The target was 6-carboxy-5,6,7,8-tetrahydropterin synthase from Pseudomonadota, possibly one domain of the full protein. The binder was an antibody Fv, a VH paired with a VL. Structures and outcomes here were all computed; no change in binding was measured, only predicted.

Target sequence: MQFTVHQRFFFDAAHTLQREVEAAGSRRIHGHTYHAEISVAGPRDPETGMVIDLGHLRTRCAALREQLDHHLLDEVPGLGPATLENLCVFIATALADLRPAPSRVRVWREGVGDGCVLDL

Starting design: VH: QVQLQQSGAELVKPGASVKLSCTPSGFNLLNLWIQWVKQRPEQGLEWIGRIYANNGDIKYDPKFQGKATITADTSSNTAYLQLSSLTSEDTAVYYCASQGLQIANAGVLHYWGQGTTVTVSS VL: DIEMTQSPSSLGVSVGEKVTMSCKSSQNLYYSNDGKNYLAWYQQKPGQSPKLLIYWASTRASGVPDRFTGTGSGTDFTLTISSVKAEDLAVYYCQQDYPHVLTFGAGTKLELK

Predicted starting complex, target first:
């Protein structure tokens, strides 16, 4: 019997990432609300009844949120260009010590209507 | 391609301290889980500890508590291993290693430094 | 807390022979939660740094020849070299990585006759 559990968080951040299809505005500071979802797939542990301890995952996500929330993403160390793809990689790398390992990281912006999924 | 450049060989006296360095090239230290591994002459591999410099996550094997101190300096893109109160038991090759591009598993050591030989003379 | 036991401690073989070596964990490394065995194999040739061969018990790292095969699950794991070459003279280490501590086995030394 297989389950997928997840933990979500959101953060408000800004960036100056340039895009070919946008006018000069994209070279300025833009603020967005980003949503992240970390998924872990598997059966329940027979001893604990859990796929993963969601309380622990929540604590790890809170630490990630502190690195991202209310920041200019261009200045977040180790992120690189402030793309949805790089946010997924940043989050996944920070959680690479988790056991069981995350099966998926998703980042999206409701107000823009775009998103990225990283399958692990 | 990640390369982990380690500092040169050390010849030190008992009771002293030594600080070894590990500098990734072609990769930002903040994207790496850096593991430290000890290998005594003609013996196996022992895990010392690790650091993820981006969030300050540091862990040690209990056997190395008080012996080893793992740090990082992001401005120089370098991780460090300091060994204190050196004895002959500390004579070994010390490796740094990393998951490199493997983002799903920090404990799988895809890339290894060349090792630093520490010799504690009696 | 986790002990990794490798056997034999050394093994003499001829070029072209099939070799198997064993790694046993004191704890279950198969996590049905994600279907992974958290075990890796490393090769260390004389005078060199260790090199990753196998991770997740059976996945070959990039560039590793297909004569190297990892098998096993749970507590019992095997590394097989289907046809030994002279360049395979090395010590082979298994390693677990759960959850915050890495533990290596003592190694199996492969010697060519």
């Amino acid at each position: 019997m297989q389950f997928t559990v997840h933990q979500r968080f959101f953060f408000d951040a800004a960036h100056t990432l340039q895009r070919e299809v946008e006018a000069a505005g994209s070279r300025r500071i833009h603020g967005h609300t980003y949503h992240a979802e970390i998924s872990v797939a598997g059966p329940r542990d027979p001893e604990t009844g859990m796929v993963i301890d969601l309380g622990h995952l929540r604590t790890r996500c809170a630490a990630l949120r502190e690195q991202l929330d209310h920041h200019l993403l261009d200045e977040v160390p180790g992120l690189g260009p402030a793309t949805l793809e790089n946010l997924c990689v940043f989050i996944a790398t920070a959680l690479a010590d988790l056991r069981p390992a995350p099966s998926r990281v998703r980042v999206w912006r409701e107000g823009v209507g775009d998103g990225c999924v990283l399958d692990l | 391609q990640v390369q982990l450049q380690q500092s040169g060989a050390e010849l030190v006296k008992p009771g002293a301290s030594v600080k070894l360095s590990c500098t990734p090239s072609g990769f930002n230290l903040l994207n790496l889980w850096i593991q430290w591994v000890k290998q005594r002459p003609e013996q196996g591999l022992e895990w010392i500890g690790r650091i993820y410099a981006n969030n300050g996550d540091i862990k040690y094997d209990p056997k190395f508590q008080g012996k080893a101190t793992i740090t990082a300096d992001t401005s120089s893109n370098t991780a460090y291993l300091q060994l204190s109160s050196l004895t002959s038991e500390d004579t070994a090759v010390y490796y740094c290693a990393s998951q490199g591009l493997q983002i799903a598993n920090a404990g799988v050591l895809h890339y290894w430094g060349q090792g630093t030989t520490v010799t504690v003379s009696s | 807390d986790i002990e990794m036991t490798q056997s034999p401690s050394s093994l003499g073989v001829s070029v072209g022979e099939k070799v198997t070596m064993s790694c046993k964990s004191s704890q279950n490394l198969y996590y049905s939660n994600d279907g992974k065995n958290y075990l890796a194999w490393y090769q260390q040739k004389p005078g060199q740094s260790p090199k990753l061969l196998i991770y997740w018990a059976s996945t070959r790292a990039s560039g590793v020849p297909d004569r190297f095969t990892g098998t096993g699950s749970g507590t019992d794991f095997t590394l097989t070299i289907s046809s030994v070459k002279a360049e395979d003279l090395a010590v082979y280490y298994c390693q677990q990585d759960y959850p915050h501590v890495l533990t290596f086995g003592a190694g199996t030394k492969l010697e060519l006759k």

Residues were numbered sequentially along each chain, not by an antibody scheme.

In the starting model, VH covered most of the site. In CDR-H1, L30 and N31 packed against target P77 and G78, while the W33 side chain hydrogen-bonded to the backbone of target T93 and packed on target D97. In CDR-H2, Y52 lay on target T93 and A94, and N54 hydrogen-bonded to target Q67 and to the backbone of target P77. VH D57 sat close to target D97, a pairing of like charges. In CDR-H3, I103 packed on target V89, A92 and L120. VL gathered around target R99: its D97 formed a salt bridge there, and Y38, Y98 and P99 packed on the same residue. VL N33 reached target G42, V51 and P100.

## Trial 1: VH A106I

The change placed a larger aliphatic side chain in CDR-H3. It ranked better than the starting design and became the incumbent.

A106 had packed on target A96 and D97 and shared a backbone-to-backbone hydrogen bond with A96. I106 kept the packing but lost that bond. Elsewhere, the backbone of VL D97 gained a hydrogen bond to target R99, and the backbone of VH N54 lost one to target Q67. The likely benefit was the extra hydrophobic surface of isoleucine beside A96.

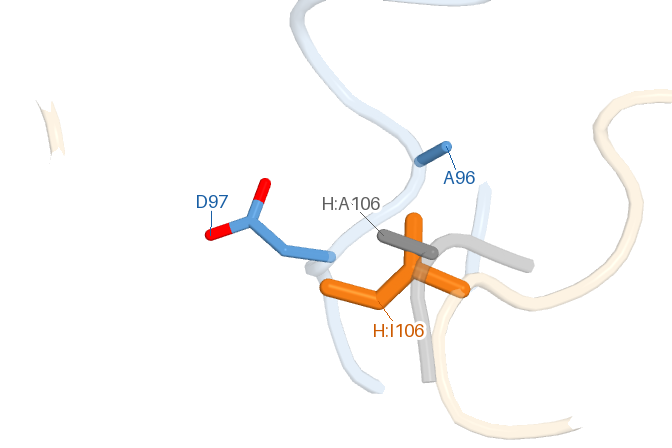
VH A106I, with the old side chain in gray, the new one in orange, and target residues A96 and D97 in blue. Only one of the repeated predictions is pictured each time, with dashes for its possible hydrogen bonds; the text follows the consensus of the predictions, so the two can differ.

## Trial 2: VH W33Y/G100P

One change was in CDR-H1, the other in CDR-H3. Together they scored far below the incumbent, which stayed in place.

W33 had combined a side-chain hydrogen bond to the backbone of target T93 with packing on target D97. G100 had no steady target contact. The model of the double variant gave no reliable placement, so there were no new contacts to read. Tyrosine is smaller than tryptophan and may not have replaced its contacts, but proline can also restrict a loop, and this trial could not separate the two.

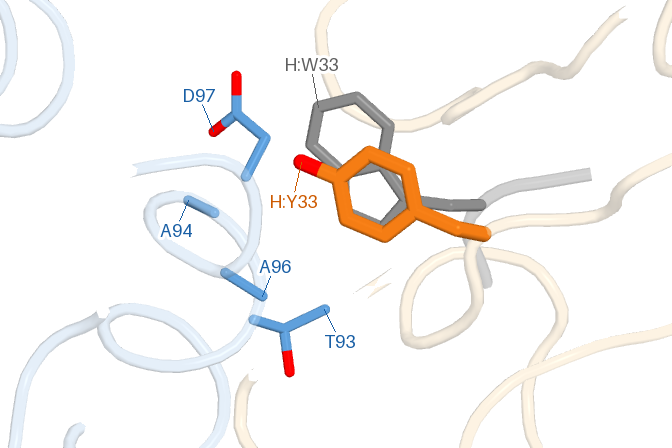
VH W33Y beside target residues T93, A94, A96 and D97.

## Trial 3: VH A104Y with VL H100L

These changes sat in CDR-H3 and CDR-L3. The pair ranked far better than the incumbent and was carried forward.

VH A104 had made only marginal contact with target A101; Y104 packed on target A92 and L120. VL H100 had grazed target D97, whereas L100 packed on both D97 and R99. The side chain of VL N33 also gained a hydrogen bond to the backbone of target A41, and N33 packed on G42. The salt bridge between VL D97 and target R99 disappeared, though the backbone bond between them remained. Added nonpolar contact probably helped, but the two changes were not tested apart.

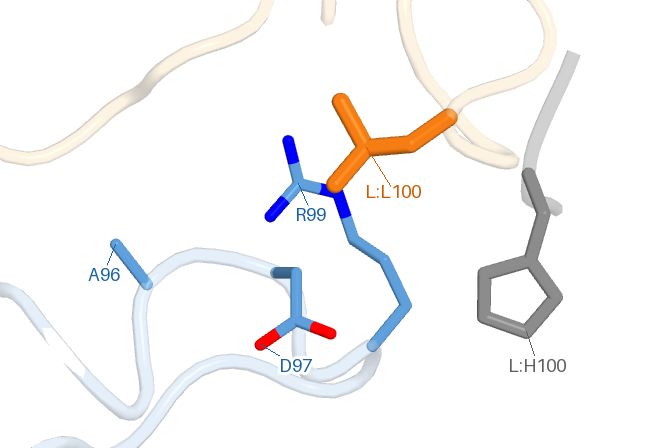
VL H100L beside target residues A96, D97 and R99.

## Trial 4: VH W33V with VL D97G

Here CDR-H1 lost its tryptophan and CDR-L3 lost an acidic side chain. The result was far worse than the incumbent, and neither change was kept.

The variant had no dependable pose. Before it, VH W33 had bonded to the backbone of target T93 and packed on target D97, while VL D97 had used its backbone to reach target R99. Valine is small and cannot form a side-chain hydrogen bond, so the loss of W33 was a plausible cause, though the trial alone did not prove it.

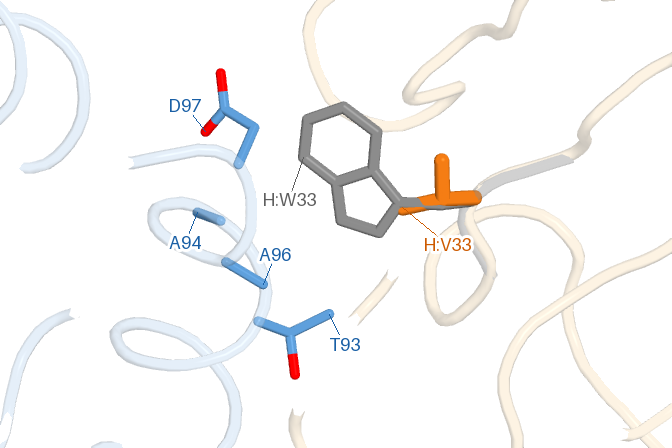
VH W33V, laid onto the earlier design's pose, beside target residues T93, A94, A96 and D97.

## Trial 5: VH D57V/N105Y

The first change removed a negative charge from CDR-H2; the second put an aromatic residue in CDR-H3. Together they scored below the incumbent, which was retained.

V57 made only slight contact with target D97, near which D57 had placed a like charge. N105 had hydrogen-bonded to target R99, but Y105 only brushed it. VH N31 gained packing on target G78 as L30 lost it. On the VL side, D97 regained its salt bridge with target R99, while Y98 no longer packed there. Losing the polar N105 contact may have outweighed any relief of charge repulsion, but the pair was not separated.

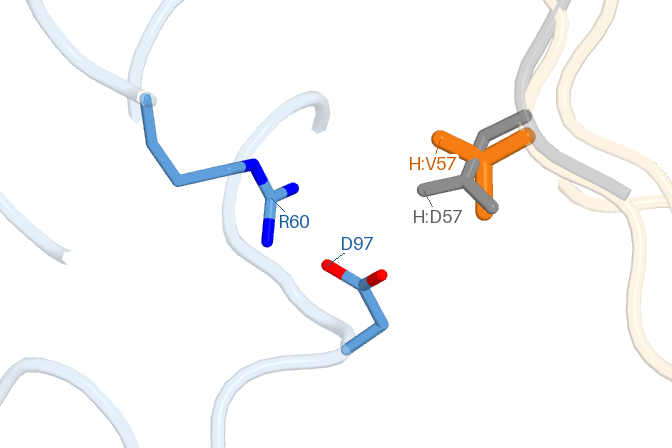
VH D57V beside target residues R60 and D97.

## Trial 6: VH N31H with VL Y98V

The changes fell in CDR-H1 and CDR-L3. This pair ranked far worse, leaving the incumbent unchanged.

H31 looked productive by itself: its side chain hydrogen-bonded to the backbone of target G78 and packed there, where N31 had made little contact. V98, however, lost the packing of Y98 on target R99. VL Y31 moved onto target R99 and P100, and VL S32 onto P43. The missing aromatic ring beside R99 was the likelier problem, though H31 could not be cleared.

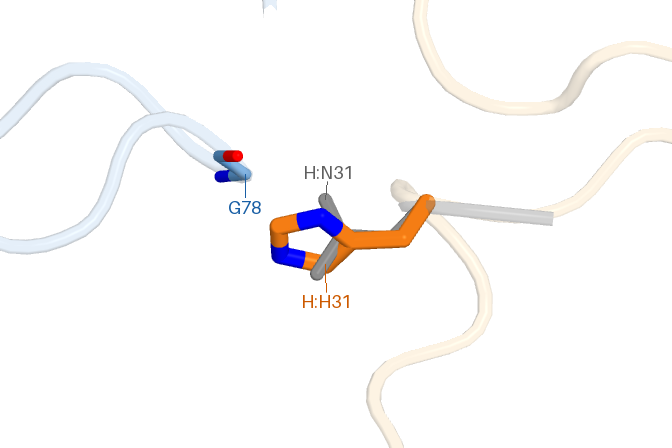
VH N31H beside target residue G78.

## Trial 7: VL D97G

This single change removed the whole side chain at a CDR-L3 position. It scored level with the incumbent, so the incumbent was kept.

G97 still made the backbone hydrogen bond to target R99 that D97 had made. VH W33 gained packing on target A96, and VL Y38 lost its packing on R99. The aspartate side chain seemed dispensable, presumably because the retained bond came from the backbone. That also made W33V the more likely source of the loss in trial 4.

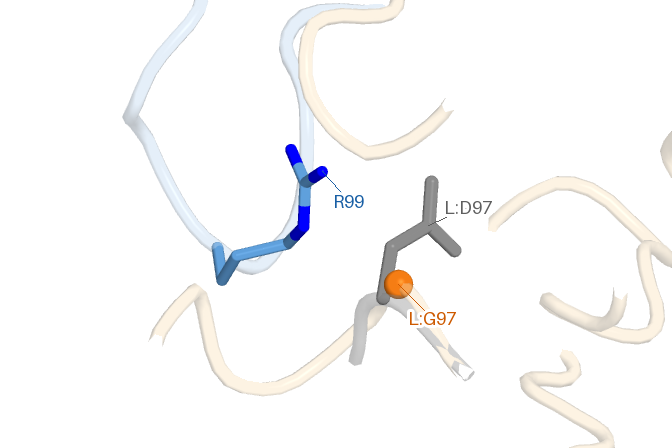
VL D97G beside target residue R99.

## Trial 8: VH I106A with VL L100H

Both positions went back to their starting residues, while VH Y104 stayed. The pair ranked worse than the incumbent and was set aside.

A106 recovered its backbone-to-backbone bond with target A96 and still packed on A96 and D97. H100 had no steady contact, whereas L100 had packed on target D97 and R99. VL N33 lost its bond to the backbone of target A41, even as VL D97 regained its salt bridge with R99 and VL Y31 packed on P100. Reduced nonpolar contact was a reasonable explanation, shared between the two positions.

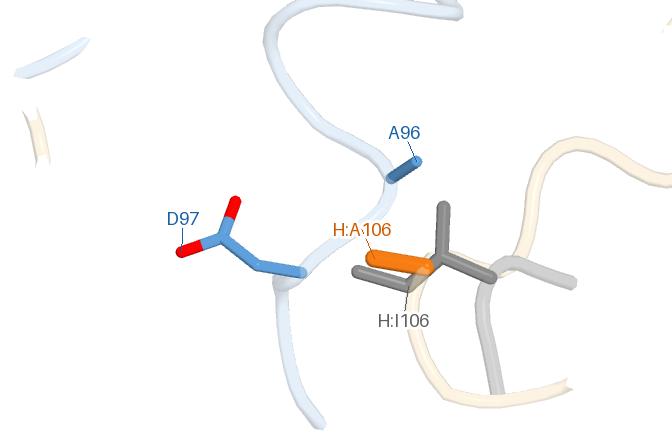
VH I106A beside target residues A96 and D97.

## Trial 9: VH N105Y/G107Q

Two neighboring parts of CDR-H3 received larger side chains. The design scored far below the incumbent, and neither change was carried forward.

N105 had hydrogen-bonded to target R99; Y105 made only weak contact with target A96. Q107 found no stable partner. In VL, N33 left target A41 and G42 for D45, L100 lost its packing on D97, D34 packed on P100, and D97 regained its salt bridge with R99. The added bulk may have disturbed the loop, but the separate effects were unknown.

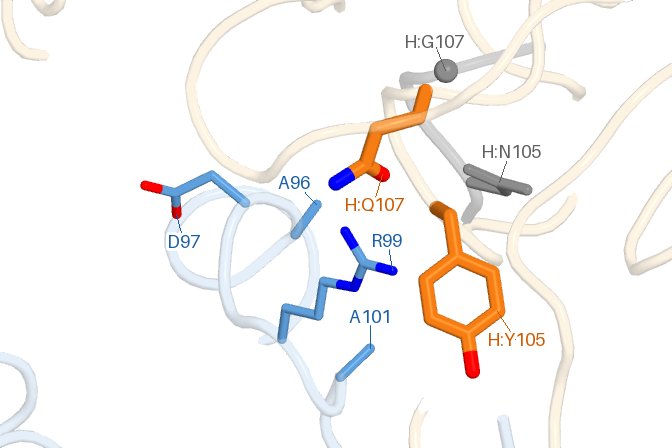
VH N105Y/G107Q beside target residues A96, D97, R99 and A101.

## Trial 10: VH R50H/N105Q with VL Y38I

The three changes touched CDR-H2, CDR-H3 and CDR-L1. They ranked far worse as a set, so the incumbent stayed.

No trustworthy pose was predicted. Previously, R50 had lightly touched target D97, N105 had hydrogen-bonded to target R99, and VL Y38 had packed on R99. Glutamine kept the amide of asparagine but was longer, and isoleucine had no aromatic ring. Either difference might have mattered; the trial could not assign the loss.

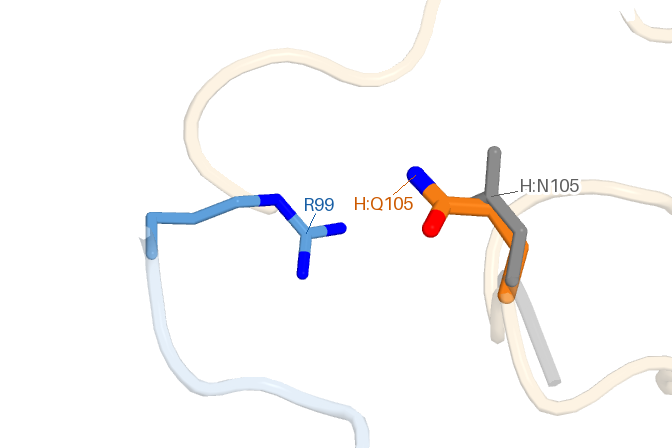
VH N105Q beside target residue R99.

## Trial 11: VH G100K/L101P with VL D97G

Two CDR-H3 changes were combined with the CDR-L3 glycine. This set scored above the incumbent and replaced it.

Neither VH position had a steady target contact before or after. VL G97 again kept its backbone bond to target R99, and the side chain of VH N31 gained a hydrogen bond to the backbone of target G78. Since D97G alone had been neutral, the gain probably depended on the VH changes or on the combination. The contacts did not explain why.

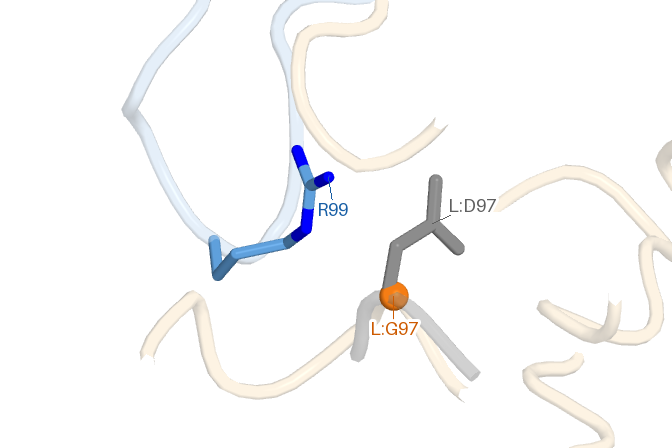
VL D97G beside target residue R99.

## Trial 12: VH R50K with VL Y98K

One basic residue replaced another in CDR-H2, and a lysine replaced a tyrosine in CDR-L3. The outcome was far worse, and the incumbent was unchanged.

K50 lost the slight contact R50 had made with target D97. K98 kept the backbone hydrogen bond to target R99 but not the packing of Y98. VL Y31 moved onto R99 and P100, and VL S32 onto P43. As with valine in trial 6, the loss of the aromatic ring was the most plausible reason, although R50K was also present.

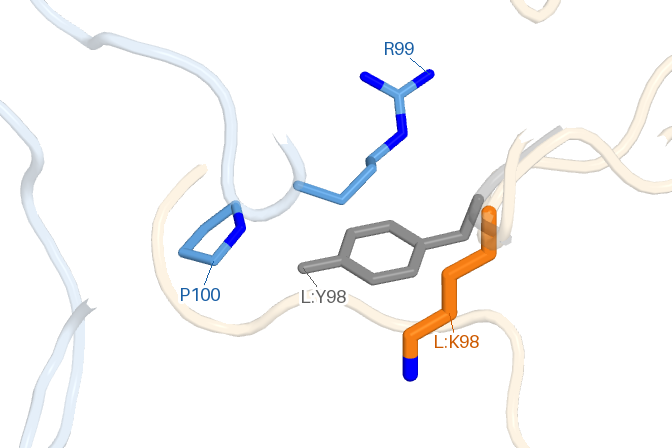
VL Y98K beside target residues R99 and P100.

## Trial 13: VH Y104A with VL N33Q/L100P

Three contact positions changed at once, in CDR-H3, CDR-L1 and CDR-L3. The set ranked far below the incumbent and was dropped.

Y104 had packed on target V89, A92, T93, L118 and L120. VL N33 had bonded to the backbone of target A41 and packed on G42 and P100, while L100 had packed on D97 and R99. The variant had no reliable pose. Alanine's small side chain could not supply the surface of tyrosine, but the blame could not be divided.

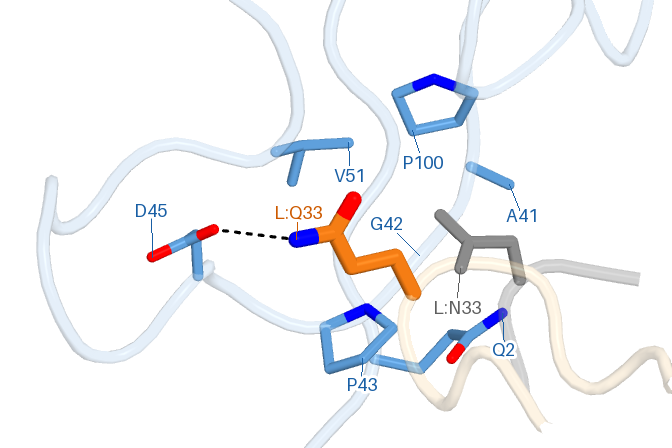
VL N33Q beside target residues Q2, A41, G42, P43, D45, V51 and P100.

## Trial 14: VL L100F

This single CDR-L3 change exchanged an aliphatic side chain for an aromatic one. It scored far below the incumbent, which remained in place.

L100 had packed on target D97 and R99; F100 only skimmed D97. VL N33 also lost its packing on target G42, and VL Y98 lost its backbone bond to R99. The larger, rigid ring probably fitted this spot poorly. With no other change present, the loss belonged to this one.

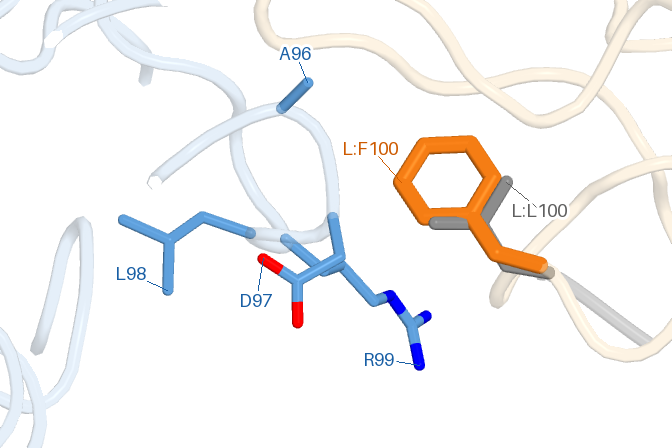
VL L100F beside target residues A96, D97, L98 and R99.

## Trial 15: VH Y52L/Y104K

Both changes removed tyrosines, one from CDR-H2 and one from CDR-H3. The pair ranked far worse, and the incumbent held.

Y52 had packed on target T93 and A94, and Y104 on target V89, A92, T93, L118 and L120. The variant gave no dependable pose. Lysine's charge was a likely mismatch for that mostly nonpolar patch, but Y52L could have contributed.

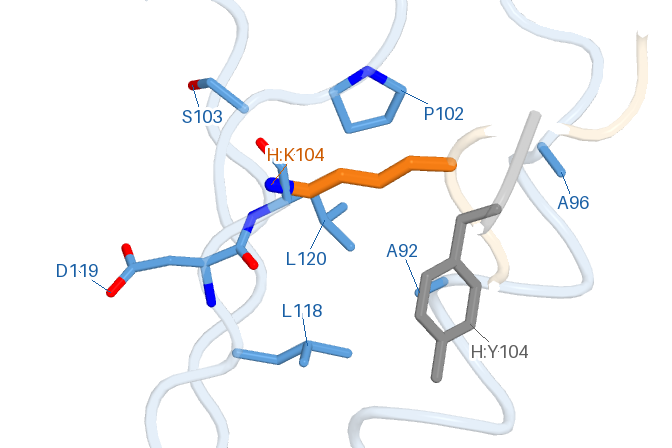
VH Y104K, laid onto the earlier design's pose, beside target residues A92, A96, P102, S103, L118, D119 and L120.

## Final design

The best design was the one from trial 11, carrying VH G100K, L101P, A104Y and A106I with VL D97G and H100L. It ranked far better than the starting design, and its interface was predicted with confidence.

Final design: VH: QVQLQQSGAELVKPGASVKLSCTPSGFNLLNLWIQWVKQRPEQGLEWIGRIYANNGDIKYDPKFQGKATITADTSSNTAYLQLSSLTSEDTAVYYCASQKPQIYNIGVLHYWGQGTTVTVSS VL: DIEMTQSPSSLGVSVGEKVTMSCKSSQNLYYSNDGKNYLAWYQQKPGQSPKLLIYWASTRASGVPDRFTGTGSGTDFTLTISSVKAEDLAVYYCQQGYPLVLTFGAGTKLELK

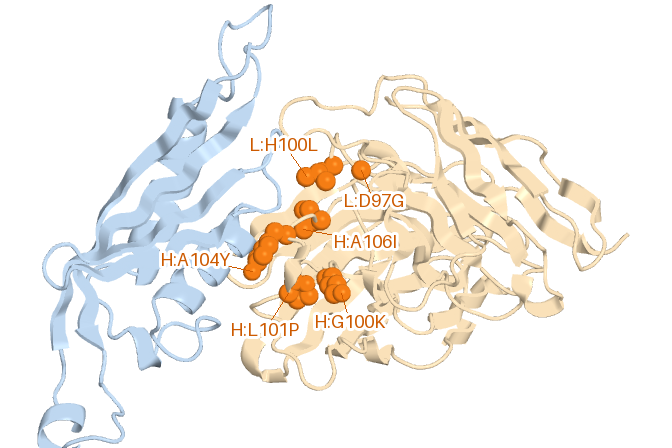
The whole final complex, with the target in pale blue, the binder in pale orange, and side chains that differ from the start shown as orange spheres.

## What this target wants from a binder

The predictions favored an aromatic VH residue at 104 against the nonpolar patch of target V89, A92, L118 and L120. Tyrosine arrived with a large gain, while alanine and lysine appeared only in sets that did far worse. Isoleucine at VH 106 was favored over alanine beside target A96, and that gain was isolated.

VH W33 was best left alone: it paired a hydrogen bond to the backbone of target T93 with packing on target D97. Valine and tyrosine both accompanied large losses, and the case against valine was stronger because its partner change was neutral alone. VH N105, bonded to target R99, also looked worth keeping, though tyrosine and glutamine were tried there only alongside other changes.

Around target R99, VL wanted a tyrosine at 98 and a leucine at 100. Valine and lysine at 98 fared badly in pairs; phenylalanine at 100 failed by itself. The acidic side chain at VL 97 was not needed, since glycine kept the backbone bond.

VH Y52 and N54 and VL N33 also carried contacts, but Y52 and N33 were changed only in combinations, and N54 never was. The benefit of VH G100K/L101P remained unexplained. The main things to avoid were lost aromatic surface at VH 104 and VL 98, a bulky ring at VL 100, and a smaller residue at VH 33.